The target is the copper chaperone PCu(A)C from Hahella, possibly a single domain of it.

Target sequence: MLNMKKLLLSALILLSSISAPAFSHGAKEGDIMVKHPWMRMVPVAGMNGAGYMTLTNMSDHQDRLVAIKGDWAKKFEIHETRDNNGMMEMQPVPEGVALPPGKTVELQPAGYHVMIMKIERQIRPGERLPVTLVFERNQQIDTFIVAQSLSGNDHEHH

Starting minibinder sequence: MPGEKPTRRFKIRYKDIDFRVREYIRNGKRVYEVDAPPGVSEADKEEVYQRANILADQVEEVQ

In silico complex, binder last:
Amino acid sequence: MLNMKKLLLSALILLSSISAPAFSHGAKEGDIMVKHPWMRMVPVAGMNGAGYMTLTNMSDHQDRLVAIKGDWAKKFEIHETRDNNGMMEMQPVPEGVALPPGKTVELQPAGYHVMIMKIERQIRPGERLPVTLVFERNQQIDTFIVAQSLSGNDHEHH
Amino acid sequence: MPGEKPTRRFKIRYKDIDFRVREYIRNGKRVYEVDAPPGVSEADKEEVYQRANILADQVEEVQ
Repeated sequence: MLNMKKLLLSALILLSSISAPAFSHGAKEGDIMVKHPWMRMVPVAGMNGAGYMTLTNMSDHQDRLVAIKGDWAKKFEIHETRDNNGMMEMQPVPEGVALPPGKTVELQPAGYHVMIMKIERQIRPGERLPVTLVFERNQQIDTFIVAQSLSGNDHEHH
Repeated sequence: MPGEKPTRRFKIRYKDIDFRVREYIRNGKRVYEVDAPPGVSEADKEEVYQRANILADQVEEVQ
């Protein structure tokens, strides 16, 4: 009597690692789109820097950028530069930057910007510096400020 | 320095004080002189110098 059954053990492994959710920084629950956060390189620790970016409020609600956080500088403040009858003036904006519904607001040179104070190390071109953007409607956006070189906009042209 | 004219003038608000800043070019470098009220610390003046550098770079960026 010969009854031999070979049990074929097939391990069926589901492809579960492919379906991991990937979230962009412009996700639907974050109604603010953040584009091109950048700063100039910083040659030595202890210097100030300035951060810039483009913010689009894709919602139908008023919002406001109220704070920036990071662990590579002592303090982050929102500032504004204005031209007052030929005098360039810079001041803090403690209320933050208004983001009207459906509008794009730029933080840019000679305008709104992030003053980054007492940077704790050299920052080289191409570095990605983590920041958290804090908005009035209690959302937070984690992103990176990308350092740029001291390029052709230096002060040697005349 | 007598007869030296500033290349730019800025106003920087820091700790609720308006600081007027004069920029000069000396030996090919930008030099800042901060007009501060009496009693302003050297550390506070240094912060104003740092902000003046940022402001000057912003002005150059948009020209």

All structures and binding outcomes here are computational predictions, and none has been measured.

What does E61M do to the starting design? The binder's helix residue Glu61 forms a salt bridge with target Arg40 and rests against Pro109.

Prediction: The design ranks better and becomes the parent sequence. Met61 lies against target Trp38, Arg40, Tyr52 and Pro109, while binder Asp57 takes over the salt bridge. A flexible, nonpolar side chain probably suits this ring-rich patch.

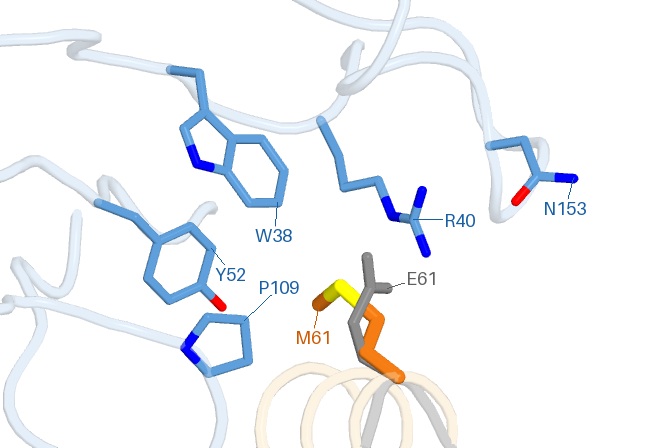
E61M near target Trp38, Arg40, Tyr52 and Pro109, with the old side chain gray, the new one orange and target residues blue. In every panel, a dashed line is a polar contact in that particular model; a bond that most other predictions lack is treated as absent in the text.

How does V59L fare, where the binder's Val59 touches target Met88 from the helix?

Prediction: The ranking holds level, so the parent sequence stays. Leu59 meets the same methionine, suggesting that either hydrophobic residue serves.

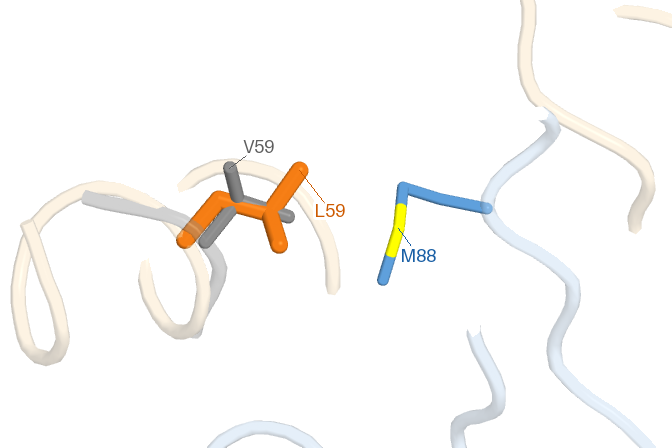
V59L beside target Met88.

What follows from R20Y? Arg20, on the binder's second strand, only grazes target Met87.

Prediction: Modelled binding is essentially unchanged, and the mutation is dropped. Tyr20 settles against Met87, but this contact seems to add little.

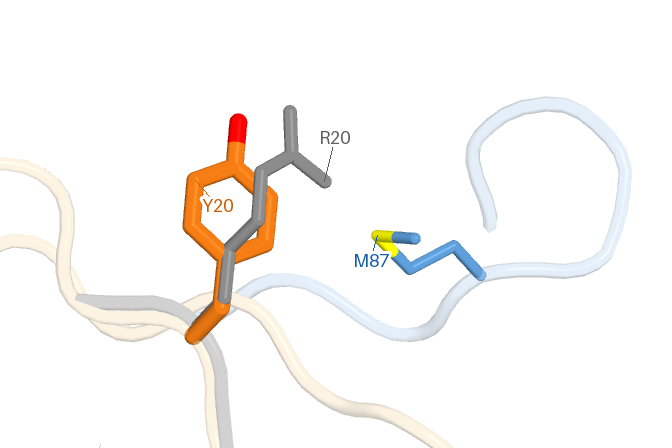
R20Y beside target Met87.

What is the effect of R51V? The binder's helix residue Arg51 pairs with target Glu77 and lies against His79 and Met115.

Prediction: The design is far less likely to bind, by the model, and is discarded. Val51 touches only target Met90, losing all three earlier partners. A short, branched side chain probably cannot reach across this gap, and valine is also a poor helix former.

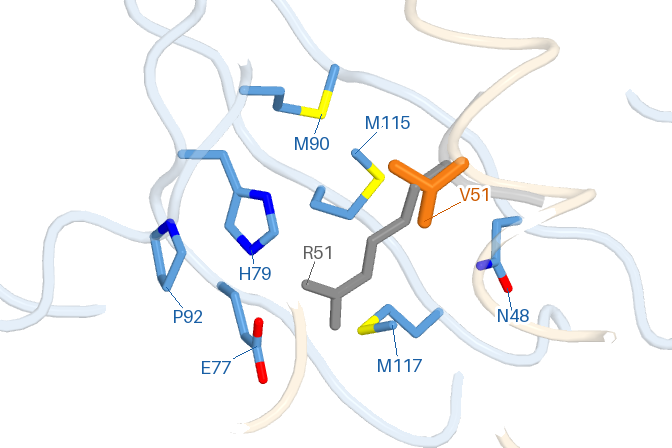
R51V among target Glu77, His79, Met90 and Met115.

What about D57E, which lengthens the binder residue that forms the salt bridge with target Arg40?

Prediction: It ranks about the same and is not kept. Glu57 preserves the bridge, so either acid appears to fit. New contacts from binder Lys29 and Arg30 to the target's C-terminal tail bring no evident gain.

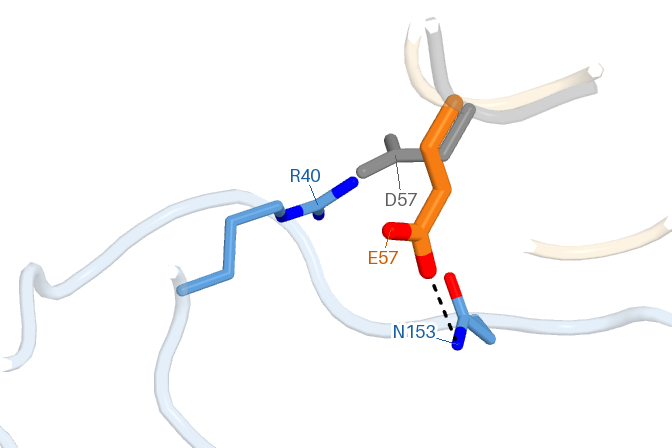
D57E near target Arg40 and Asn153.

How does the model treat R13T? On the binder's first strand, Arg13 makes a backbone hydrogen bond with target Met90 and touches Gln91 and Pro92.

Prediction: The modelled interaction is about as strong, and the parent sequence stands. Thr13 loses Pro92 but retains Gln91 and the hydrogen bond. The backbone probably matters more here than the side chain.

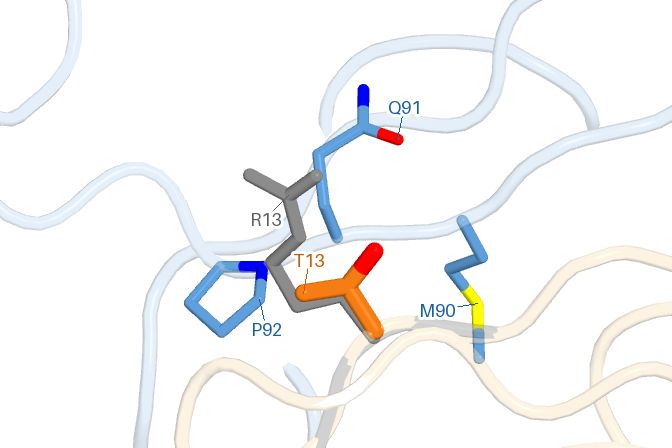
R13T alongside target Met90, Gln91 and Pro92.

What happens with K11R, R51Q and L55V together? Binder Lys11 bonds through its backbone to target Met88 and Met90 and forms a salt bridge with Glu89. Arg51 meets target Glu77, His79 and Met115, and Leu55 sits against Thr81, Met88 and Met90.

Prediction: The ranking hardly moves, and none is adopted. Arg11 keeps lysine's interactions and adds Met87, Val55 holds both methionines, and Gln51 touches Met90 and Met115. The Glu77 salt bridge thus looks dispensable, and the earlier valine at 51 may have suffered more from its shape than from lacking a charge.

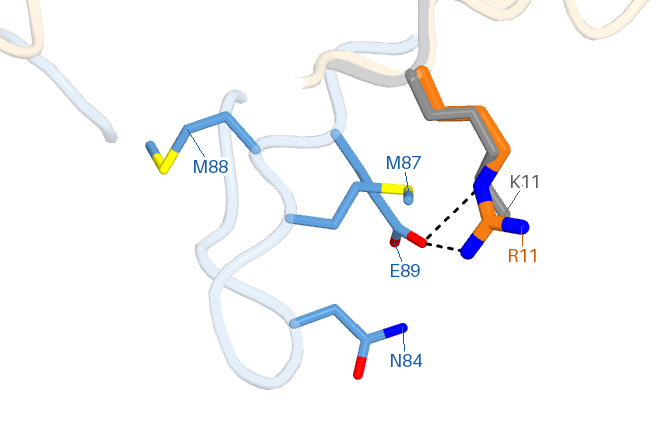
K11R near target Met87, Met88 and Glu89.

Where do K11Y, I12V and E47D lead? Binder Lys11 pairs with the target strand and its Glu89, Ile12 brushes target Met90, and Glu47 hydrogen-bonds to target Asn48 and lies against Met117.

Prediction: The combination ranks far worse and is rejected. Tyr11 keeps the backbone bonds but has no salt bridge, Val12 still brushes Met90, and Asp47 only skims target Lys118. Binder Arg51 also loses Glu77 and His79. The missing polar contacts may explain the drop, though no single mutation can be blamed.

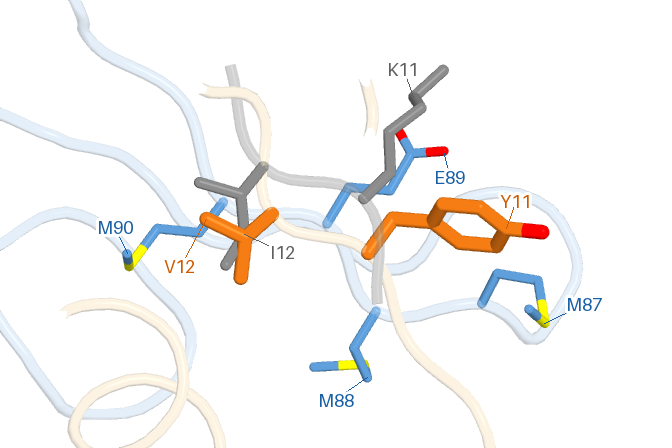
K11Y and I12V along target Met87, Met88, Glu89 and Met90.

What comes of E47K, Q50T and I54L? All three helix positions contact target Asn48, with binder Glu47 also reaching Met117, Gln50 bonding to the Asn48 backbone, and Ile54 covering Gly49 and Met115.

Prediction: These mutations are predicted to impair binding severely and are set aside. The model cannot place the binder reliably, so new contacts are unknown. Changing three neighbors of Asn48 at once may undo the fit to that loop.

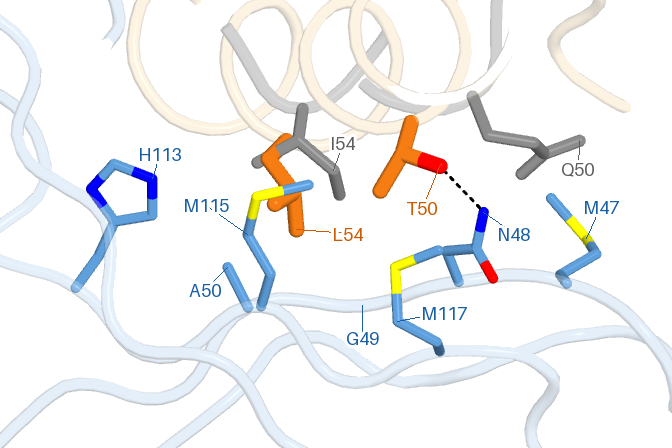
I54L and Q50T near target Asn48, Gly49 and Met115.

How do R22K, Y49E and R51Q compare with the parent sequence? Binder Arg22 and Tyr49 have no consistent target partner, while Arg51 engages target Glu77, His79 and Met115.

Prediction: The modelled interaction gets stronger, and this becomes the parent sequence, carrying all three mutations along with E61M. Lys22 and Glu49 remain without steady partners, Gln51 rests on Met115, and binder Met61 loses target Trp38 and Tyr52. The contacts do not explain the gain, and this step cannot assign it to one mutation.

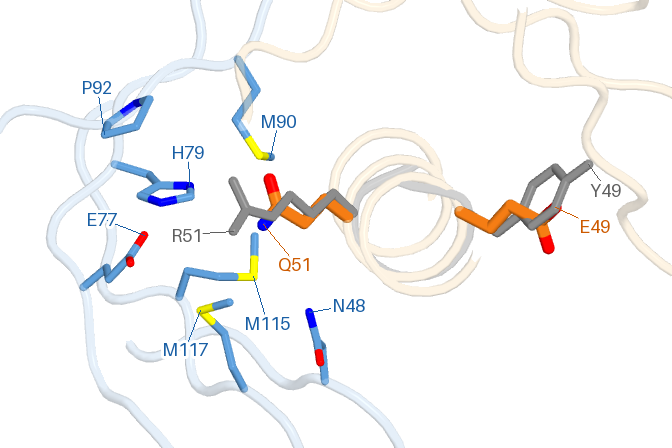
R51Q and Y49E, with target Glu77, His79, Met90 and Met115.

What does Y14F change, given that binder Tyr14 makes only glancing contact with target Met117?

Prediction: The design ranks level with the parent sequence, which is retained. Phe14 makes the same faint contact, so the hydroxyl seems unimportant.

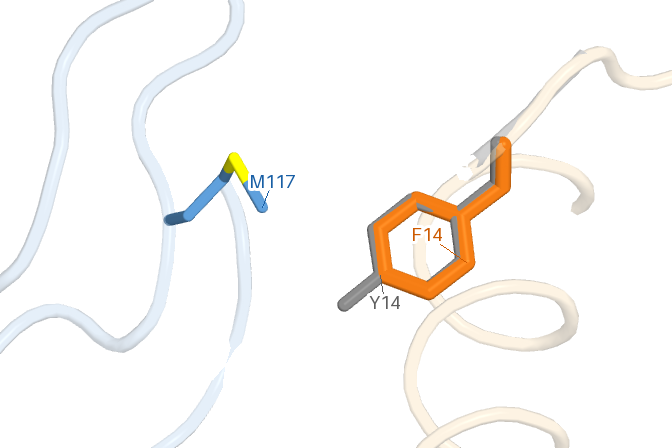
Y14F beside target Met117.

What results from F10W, E47S and V62Y? Binder Phe10 lies on target Met88, Glu47 engages Asn48 and Met117, and Val62 touches Pro109 and Ala110.

Prediction: Binding becomes much less likely, by the model, and the set is abandoned. Trp10 still meets Met88, but Ser47 scarcely reaches its partners and Tyr62 loses Pro109. Every step that replaces Glu47 has fared badly, which hints at its importance, although other mutations always accompany it.

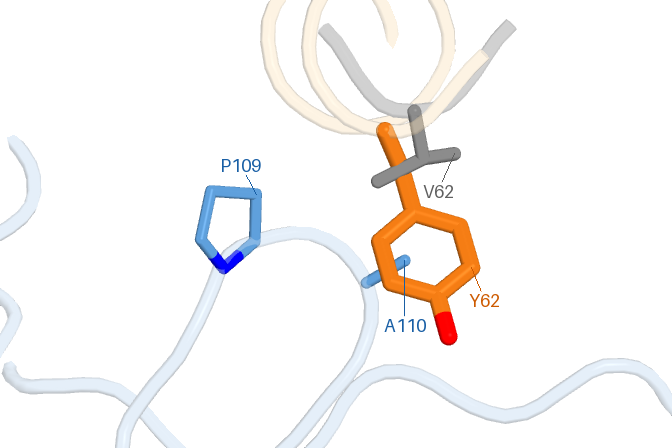
V62Y near target Pro109 and Ala110.

What happens with I54Y alone, at the binder position facing target Asn48, Gly49 and Met115?

Prediction: It ranks far worse and is not carried forward. No dependable bound arrangement emerges. The helix approaches the target's backbone closely at Gly49, probably leaving too little room for an aromatic ring.

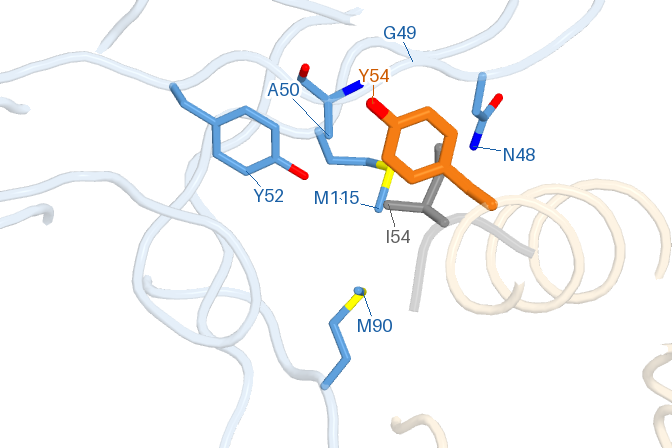
I54Y laid onto the earlier design's pose, near target Asn48, Gly49 and Met115.

And L55P? The binder's Leu55 nestles among target Thr81, Met88 and Met90.

Prediction: The modelled interaction gets much weaker, so leucine stays. The binder's placement becomes uncertain. Since valine is tolerated here in combination, the likely cause is proline itself, which lacks a backbone amide hydrogen and distorts helices.

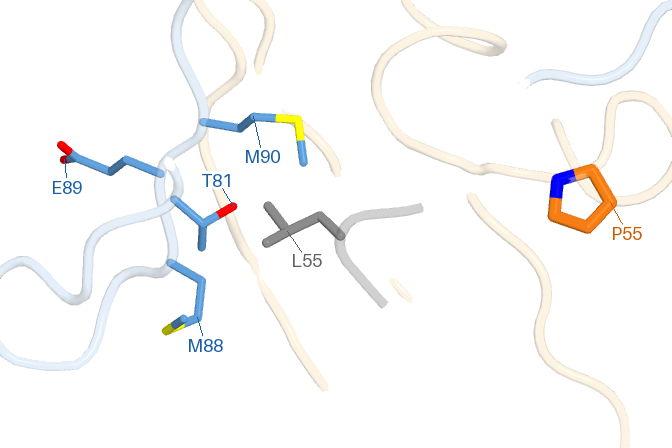
L55P laid onto the earlier design's pose, near target Thr81, Met88 and Met90.

How does N53M play out, where the binder's Asn53 has no lasting contact with the target?

Prediction: There is little difference in rank, and the mutation is left out. Met53 just reaches target Met47, apparently too lightly to matter.

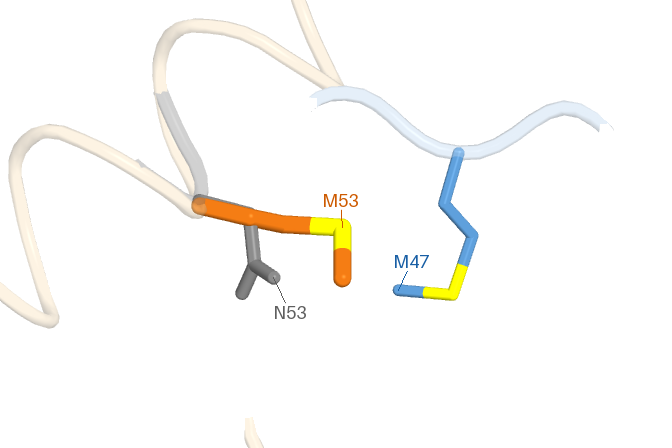
N53M beside target Met47.

What do R13K, I54V and D57N do together? Binder Arg13 runs along target Met90, Gln91 and Pro92, Ile54 covers Asn48, Gly49 and Met115, and Asp57 pairs with Arg40.

Prediction: Modelled binding stays about the same, leaving the parent sequence in place. Lys13 and Val54 keep the same partners, and Asn57 replaces the salt bridge with a hydrogen bond. Compact branching seems to suit position 54, and a neutral partner may suffice for Arg40.

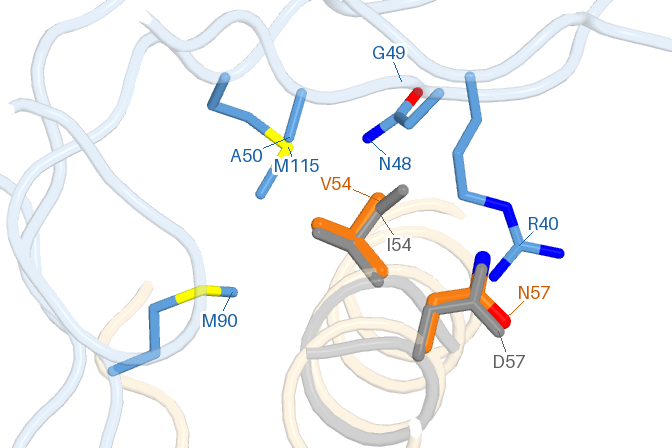
I54V and D57N near target Arg40, Asn48, Gly49 and Met115.

The best design overall carries R22K, Y49E, R51Q and E61M. It ranks far better than the starting design, and its interface is predicted with confidence.

Final sequence: MPGEKPTRRFKIRYKDIDFRVKEYIRNGKRVYEVDAPPGVSEADKEEVEQQANILADQVEMVQ

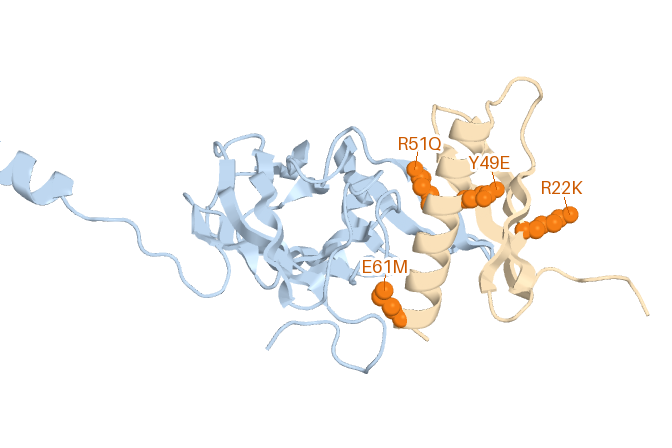
The whole final complex, with the target pale blue, the binder pale orange and side chains that differ from the start as orange spheres.

For this target, the predictions favor a strand and a helix working together. Binder positions 11 and 13 pair through their backbones with target Met88 and Met90. Position 11 appears best with lysine or arginine for target Glu89, while 13 accepts varied side chains.

On the helix, the favored pattern is isoleucine or valine at 54 against target Gly49 and Met115, aliphatic residues at 55 and 59 against Met88, and methionine at 61 against Arg40 and Pro109. Position 51 suits glutamine or arginine, long enough to reach Met115, and 57 takes an acid or amide for Arg40. Binder Glu47 and Gln50 hydrogen-bond to target Asn48, and Gln58 to Tyr52, Thr81 and His113. These look worth preserving, though none is tested alone.

The predictions argue against valine at 51, tyrosine at 54, proline at 55 and, less certainly, replacing Glu47. Extra contacts at the rim, from positions 20 or 53, bring no predicted benefit.